Side-chain swaps in an antibody Fv against a STAS-like domain

This site on the STAS-like domain-containing protein of Bacteroides caecigallinarum poses a problem of mixed chemistry. Lysines and glutamates sit close together on its helices, beside hydrophobic side chains and a short strand, so a binder must cover nonpolar surface while accommodating charges of both signs. All structures and binding outcomes here are computed predictions, not measurements.

Target sequence: YKPMKTIKISDYVSLNQAATVDEGQKIYDLIIQYLQNKEEVELDFSDITVITTAFLNIAIGCLYENYTSEELNEYIKFSNLLPGKKERIAMVAENAKIFYSEKKNLFENNVDNAIYGGKNL

Starting Fv: VH: EVQLQQSGAELVRPGALVKLSCKASGFTITYAYMHWVKQRPEQGLEWIGRIDPGEGDTIYDPKFQGKASITADTSSNTAYLQLSSLTSEDTAVYYCARTPADSLDSAMDYWGQGTSVTVSS VL: DIQMTQSPASLSVSVGETVTITCRASENINDDLAWYQQKQGKSPQLLVYAASGLADGVPSRFSGSGSGTQYSLKINSLQSEDFGNYYCQHVYILSPSTFGGGTKLEIK

Backbone model:
Amino acid sequence: YKPMKTIKISDYVSLNQAATVDEGQKIYDLIIQYLQNKEEVELDFSDITVITTAFLNIAIGCLYENYTSEELNEYIKFSNLLPGKKERIAMVAENAKIFYSEKKNLFENNVDNAIYGGKNL
Amino acid sequence: EVQLQQSGAELVRPGALVKLSCKASGFTITYAYMHWVKQRPEQGLEWIGRIDPGEGDTIYDPKFQGKASITADTSSNTAYLQLSSLTSEDTAVYYCARTPADSLDSAMDYWGQGTSVTVSS
Amino acid sequence: DIQMTQSPASLSVSVGETVTITCRASENINDDLAWYQQKQGKSPQLLVYAASGLADGVPSRFSGSGSGTQYSLKINSLQSEDFGNYYCQHVYILSPSTFGGGTKLEIK
Repeated sequence: YKPMKTIKISDYVSLNQAATVDEGQKIYDLIIQYLQNKEEVELDFSDITVITTAFLNIAIGCLYENYTSEELNEYIKFSNLLPGKKERIAMVAENAKIFYSEKKNLFENNVDNAIYGGKNL
Repeated sequence: EVQLQQSGAELVRPGALVKLSCKASGFTITYAYMHWVKQRPEQGLEWIGRIDPGEGDTIYDPKFQGKASITADTSSNTAYLQLSSLTSEDTAVYYCARTPADSLDSAMDYWGQGTSVTVSS
Repeated sequence: DIQMTQSPASLSVSVGETVTITCRASENINDDLAWYQQKQGKSPQLLVYAASGLADGVPSRFSGSGSGTQYSLKINSLQSEDFGNYYCQHVYILSPSTFGGGTKLEIK
């Protein structure tokens, strides 16, 4: 029994490839449980050979709809992650910040949000 | 604990070349980005650039293109800053600092002690 | 590319006062902003990350705020050890970074 929980990404994806929206949704749903309980969670990227933008937009990007960078940095840690893969995650995070900022502005300007709703980035 | 140990003070002549070092302990530099920052006497901080030590990829402030060259040696866990064609404008303290790969933000959380470079005729 | 305009350039204040330092970016920087403290003769130390996150070991009298192009560092109930220089920084690992011009905080 450990004080911090670890999500081994390879347990939730096919062929060690973090590739699909459905796989991303599984990870997102697990992360949310920890964030809602104000608990730290470690995302372990051991054995992962492929990471796609589709996976990351759902698993990580969508978190920025309701959480600040400070909150996400406090509770989400990464392990077995090289800078090259961090760069992809960083780009997804930055694009998500921009997307949800634009989504908020579109709502304030009385614009139809159907295209930008939910977890679509 | 994380430490960045920088090489000793340099007294050099105009037109010369100097190579500064920044040895990391408490972490492996392939899991971080390494930055260099310049501070002239009684002046503010100027960001020079950063390197991804594992890939060798660099980003520089355009002001330092052609002046600065940032490298890293992963086997010695050390980052380097090379300054060429030195002039009196290069007289400054130079800091190294890191951004860790295990988080989502890009802030520079640990800094070296600084290396003084004096360019005199 | 991105310019960071920090104000004021210097402040002379008494212990116990509240201080606000501001930083304006030339374009939206999406909370990719850090604050640093540099005491005389020392390396800079991180105070605030991601615009509002307080770094480990930083006293709660420090706080960061803002969004878009406008950001602030606030020091409540100033202590004598808070003297020194303060810098904001736009920092995003995939692009060049820029520091603000700095704010010198002196005892009155």

Numbering is sequential along each chain. Binder residues carry H: for the heavy chain or L: for the light chain, and unprefixed residues belong to the target. Each mutant is built on, and compared with, the best design so far, called the working design.

L:I93F in the binder likely gives a far poorer binder than the starting design. L:Ile93, in CDR-L3, only grazes Ala90, and with phenylalanine no reliable complex is predicted. A rigid aromatic ring may be too bulky for this position against the helix, although there are no new contacts to confirm this. The swap is dropped.

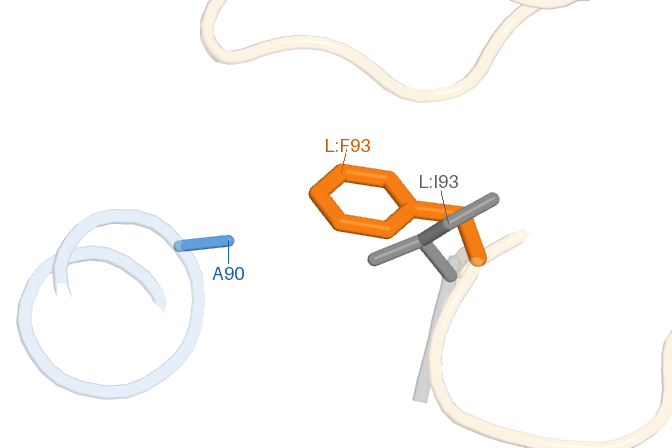
L:I93F near Ala90, with the old side chain in gray, the new one in orange and the target in blue. Here and below, any dashes link polar atoms that lie close in one sampled model; the text goes by what most predictions agree on, which may be fewer bonds.

The complex formed with the H:G54E mutant is likely far tighter than with the working design. H:Gly54, in CDR-H2, makes no lasting contact, whereas the glutamate packs against Leu82 in a target loop. Elsewhere, the backbone hydrogen bond from H:Leu104 to Asn73 is lost. The gain plausibly comes from reaching unused surface, and an acid should suit the neighborhood of Lys86. H:G54E enters the working design.

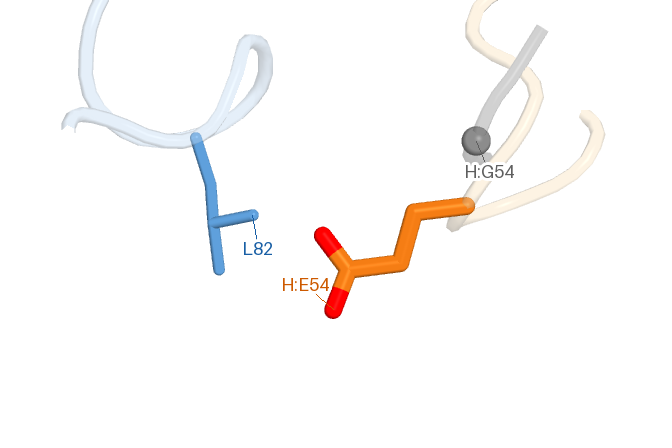
H:G54E shown with target Leu82.

H:R50K likely makes the Fv a looser binder than the working design. H:Arg50, in CDR-H2, forms a salt bridge with Glu87, while lysine holds no stable contact with the target. Since the charge is unchanged, the reach and broad guanidinium group of arginine seem to be what matters. Arginine stays.

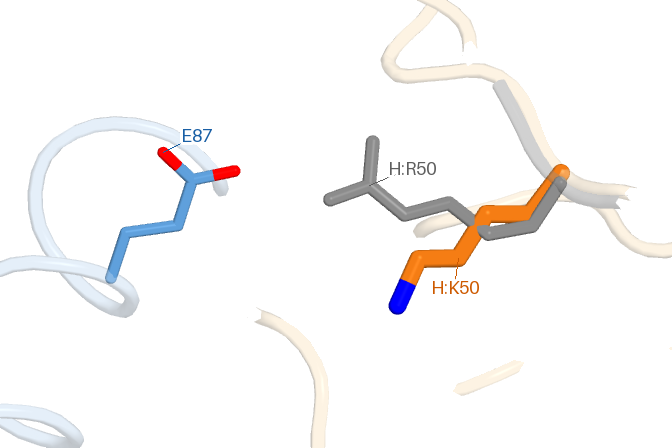
H:R50K shown with target Glu87.

Relative to the working design, L:Y92K/L:I93P is predicted to make a better binder. In CDR-L3, L:Tyr92 rests on Ala90 and Glu94, and lysine keeps only Glu94, where its positive charge is complementary although no salt bridge appears. L:Ile93 by now touches Lys86, Glu87 and Ala90, and proline keeps only Ala90. Both footprints shrink, but the heavy chain gains hydrogen bonds from the H:Thr30 backbone to Lys86 and from H:Glu54 to the Gly84 backbone, while H:Tyr33 and L:Asn30 lose hydrogen bonds. Neither swap can be credited alone, and both are carried forward.

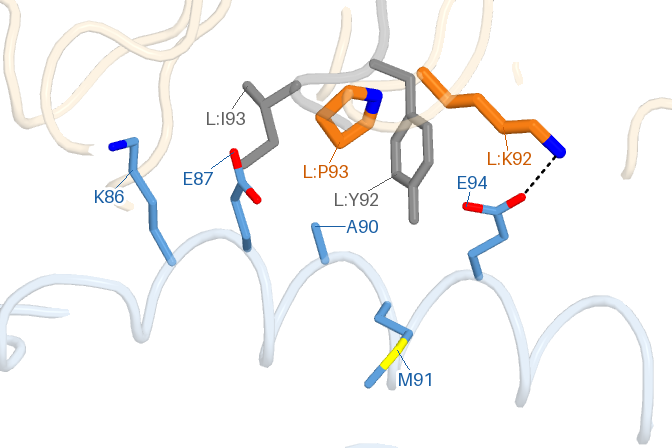
L:Y92K/L:I93P shown with target Lys86, Glu87, Ala90, Met91 and Glu94.

H:D102N/L:K92F in the binder likely weakens binding compared with the working design. Residue H:102, in CDR-H3, keeps its backbone-to-backbone hydrogen bond with Phe78. L:Phe92 adds packing on Ala90 but removes the positive charge beside Glu94, and the acidic L:Asp32 now lies close to that glutamate. H:Tyr33 and H:Asp52 also stop packing on Glu87. Poorer charge balance is a possible cause, and the pair is discarded.

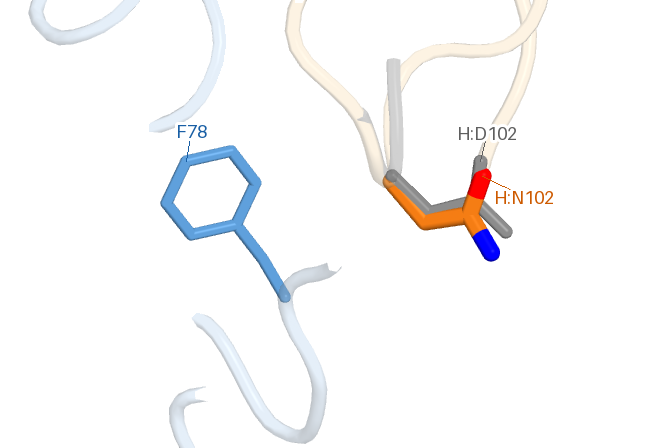
H:D102N shown with target Phe78.

The complex formed with H:D102N/L:P93I is likely tighter than with the working design. H:Asn102 again preserves the backbone bond to Phe78. The restored L:Ile93 packs on Ala90 and adds a backbone hydrogen bond to Glu94, which fits the return of the amide NH that proline lacks. H:Tyr33 gains hydrogen bonds to the backbone of Lys86 and Glu87. H:D102N thus appears in both a loss and a gain, and its own effect is unresolved. The working design now carries H:G54E/H:D102N/L:Y92K.

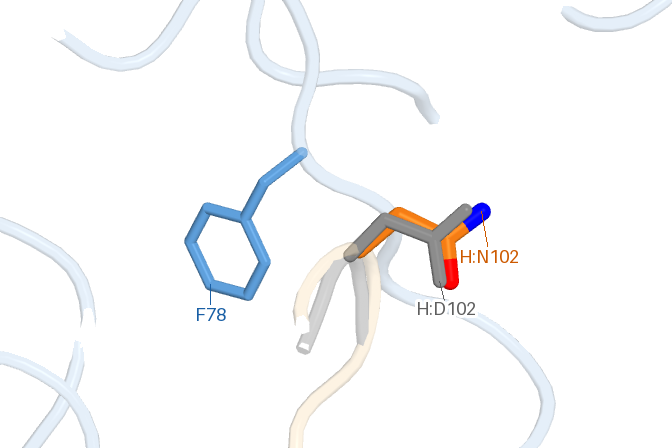
H:D102N shown with target Phe78.

H:Y33E likely makes the Fv a far looser binder than the working design. H:Tyr33, in CDR-H1, packs on Lys86 and Glu87 and hydrogen bonds to their backbone, whereas glutamate only brushes Lys86. The neighboring contacts of H:Thr30 with Lys86 and H:Asp52 with Glu87 also disappear. The swap removes a broad ring and a hydrogen-bond donor while adding an acid near Glu87, and each probably contributes. Tyrosine is retained.

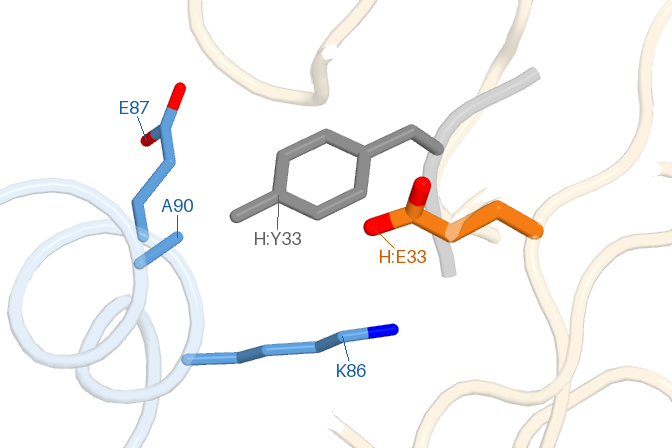
H:Y33E shown with target Lys86, Glu87 and Ala90.

Relative to the working design, H:N102M/L:L94F is expected to make a much poorer binder. H:Met102 packs on Phe78, Ser79 and Leu81 but gives up the backbone bond to Phe78. In CDR-L3, L:Phe94 covers Glu87, Ala90, Met91 and Glu94 as leucine does, but loses its backbone bond to Glu94. H:Tyr33 also loses its backbone partners. New CDR-H3 hydrogen bonds to Asn73 do not compensate, which suggests that the larger side chains disturb the fit, though either could be responsible. Neither is kept.

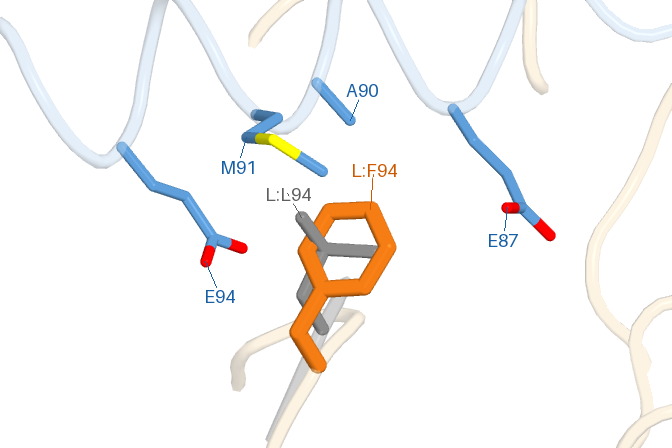
L:L94F shown with target Glu87, Ala90, Met91 and Glu94.

H:L104T/L:K92R in the binder likely gives a poorer binder than the working design. H:Leu104, in CDR-H3, sits against the hydrophobic Ile60, Leu72 and Phe78. The shorter threonine packs on Phe78 and Ala93 and hydrogen bonds to Tyr64 and Asn73, leaving Ile60 and Leu72. L:Arg92 keeps both the charge and the Glu94 packing of lysine. Lost hydrophobic burial is therefore the likelier explanation, although it is not isolated. The mutant is set aside.

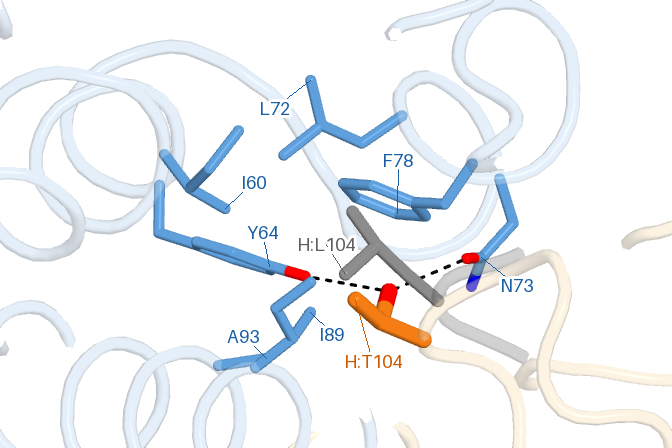
H:L104T shown with target Ile60, Tyr64, Leu72, Asn73, Phe78, Ile89 and Ala93.

The complex formed with H:D105S/L:S52N is likely about as tight as with the working design. Serine at H:105, in CDR-H3, still packs on Asn73 but loses the hydrogen bond that aspartate makes to it. In CDR-L2, asparagine at L:52 turns a glancing contact with Glu70 into packing. These changes may cancel, or both may be minor. The working design is unchanged.

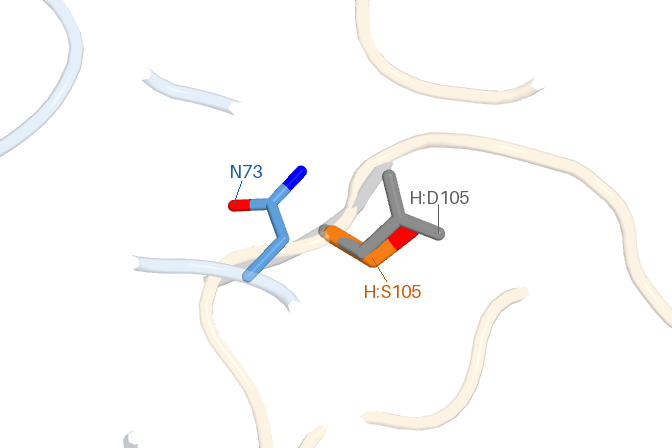
H:D105S shown with target Asn73.

H:E55H/H:S103M likely makes the Fv a far looser binder than the working design. H:Glu55, in CDR-H2, lies against Gly84, and H:Ser103, in CDR-H3, against Lys77. The mutant yields no dependable binding geometry, so its contacts cannot explain the result. Methionine may crowd the target strand, or CDR-H2 may miss its acid near Lys86. Both swaps are dropped.

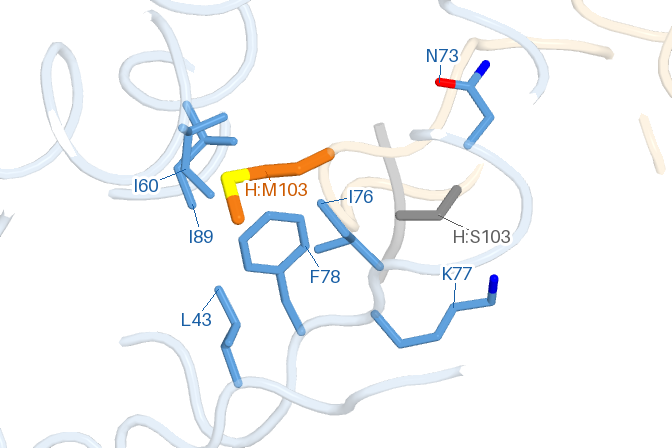
H:S103M overlaid on the earlier design's pose, with target Leu43, Ile60, Asn73, Ile76, Lys77, Phe78 and Ile89.

Relative to the working design, H:L104S/L:I93M is predicted to make a much poorer binder. Here too, the model cannot place the Fv with confidence. Serine is too small and polar to replace leucine on Ile60, Leu72 and Phe78, and methionine substitutes a longer, flexible chain for the isoleucine on Ala90. The result agrees with the earlier losses involving these positions but does not separate them. Neither swap is retained.

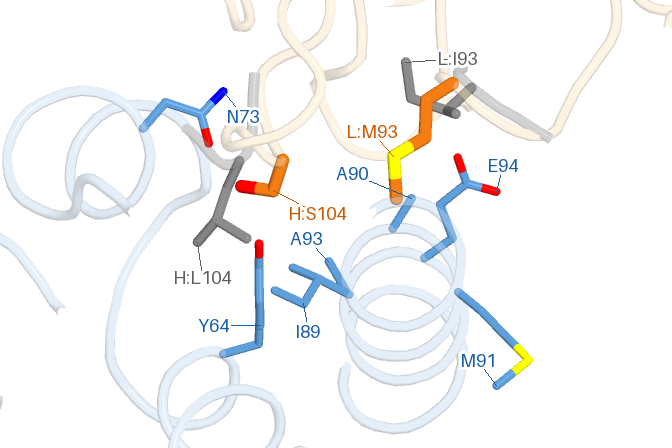
H:L104S/L:I93M overlaid on the earlier design's pose, with target Tyr64, Asn73, Ile89, Ala90, Met91, Ala93 and Glu94.

H:A32Q/L:D31S in the binder likely leaves binding far weaker than in the working design. Residue H:32, in CDR-H1, only skims Lys86 before and after, and L:31, in CDR-L1, loses a faint contact with Ser69. H:Asp105 shifts to a backbone bond with Asn73, and L:Ser52 gains a hydrogen bond to Glu70. These small changes do not account for so large a loss, and an effect on loop shape is only a conjecture. The pair is discarded.

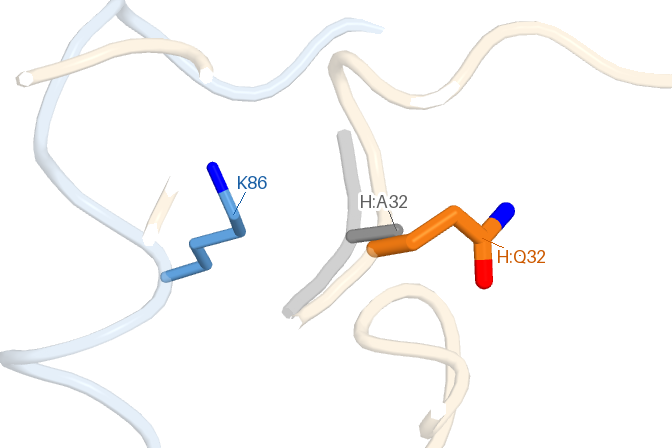
H:A32Q shown with target Lys86.

The complex formed with H:D105L/L:K92N is likely looser than with the working design. Leucine cannot replace the hydrogen bond from H:Asp105 and scarcely meets Asn73. L:Asn92 still packs on Glu94 but is neutral, and L:Asp32 again approaches that glutamate, as it does with L:Phe92. Lost polar complementarity at either site could outweigh the contacts that H:Leu104 gains with Asn73 and Ile76. The working design stands.

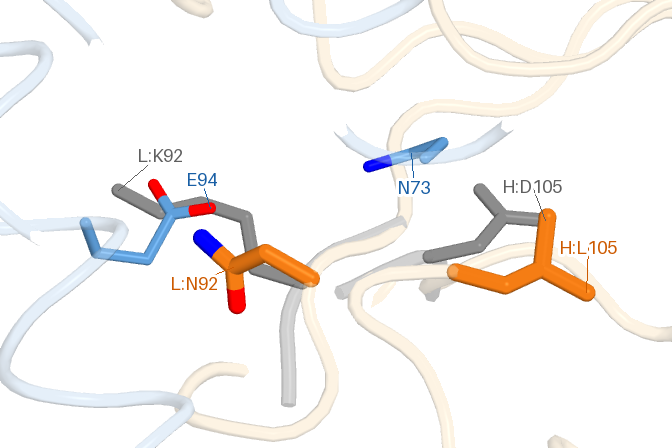
H:D105L/L:K92N shown with target Asn73 and Glu94.

H:N102D/H:S103E likely makes the Fv a far looser binder than the working design. H:Asp102 retains the backbone bond to Phe78, and H:Glu103 forms a salt bridge with Lys77. However, H:Leu104 loses Leu72, and H:Asp105 leaves Asn73 for Tyr64. Crowding acids into CDR-H3 may distort the loop and cost more than the salt bridge returns. The swaps are not adopted.

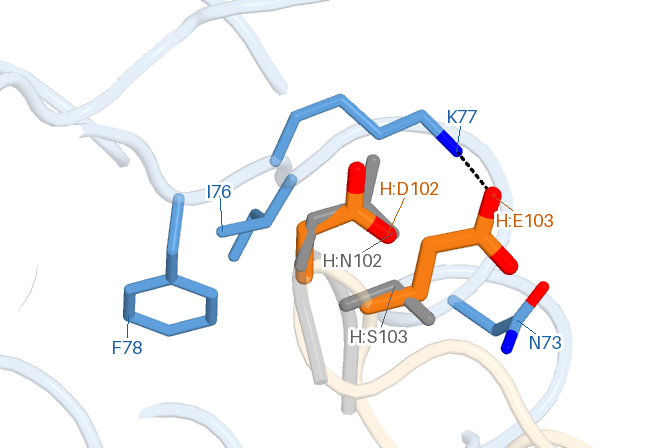
H:N102D/H:S103E shown with target Asn73, Ile76, Lys77 and Phe78.

The best design overall is H:G54E/H:D102N/L:Y92K, which has a confidently modelled interface and is predicted to bind far better than the starting Fv.

Final Fv: VH: EVQLQQSGAELVRPGALVKLSCKASGFTITYAYMHWVKQRPEQGLEWIGRIDPEEGDTIYDPKFQGKASITADTSSNTAYLQLSSLTSEDTAVYYCARTPANSLDSAMDYWGQGTSVTVSS VL: DIQMTQSPASLSVSVGETVTITCRASENINDDLAWYQQKQGKSPQLLVYAASGLADGVPSRFSGSGSGTQYSLKINSLQSEDFGNYYCQHVKILSPSTFGGGTKLEIK

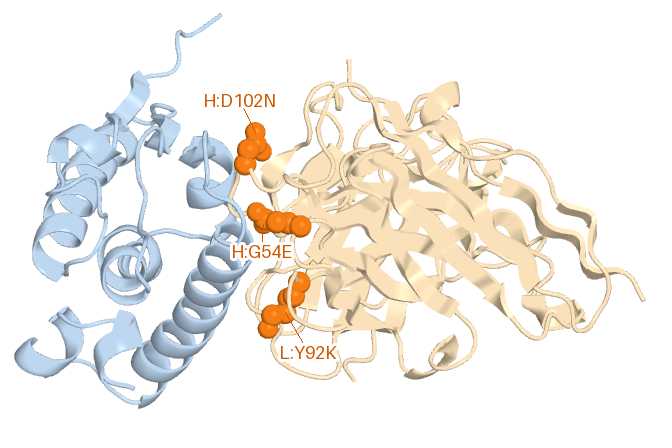
The final complex, with the target in pale blue, the binder in pale orange and side chains that differ from the start as orange spheres.

The predictions favor a binder that surrounds Lys86 and Glu87. The clearest gain is glutamate at H:54, which in the final model packs on Pro83, hydrogen bonds to the Gly84 backbone and joins H:Asp52 in salt bridging to Lys86. Single swaps also support tyrosine over an acid at H:33, and arginine over lysine at H:50, although the salt bridge from H:Arg50 is not evident in the final model.

Paired swaps suggest, less firmly, that Ile60, Leu72 and Phe78 want a hydrophobic side chain such as leucine at H:104. The favored loop around it has asparagine at H:102 pairing with the Phe78 backbone, a small residue at H:103, and aspartate or perhaps serine at H:105 against Asn73. Along the helix from Ala90 to Lys97, the models favor lysine at L:92 near Glu94 and branched aliphatic residues at L:93 and L:94, and they retain the salt bridge from L:Asp32 to Lys97. They argue against aromatic bulk at L:93 and possibly L:94, small polar residues at H:104, clustered acids in CDR-H3, and new contacts made at the expense of hydrophobic packing or the backbone bonds to Phe78 and Glu94.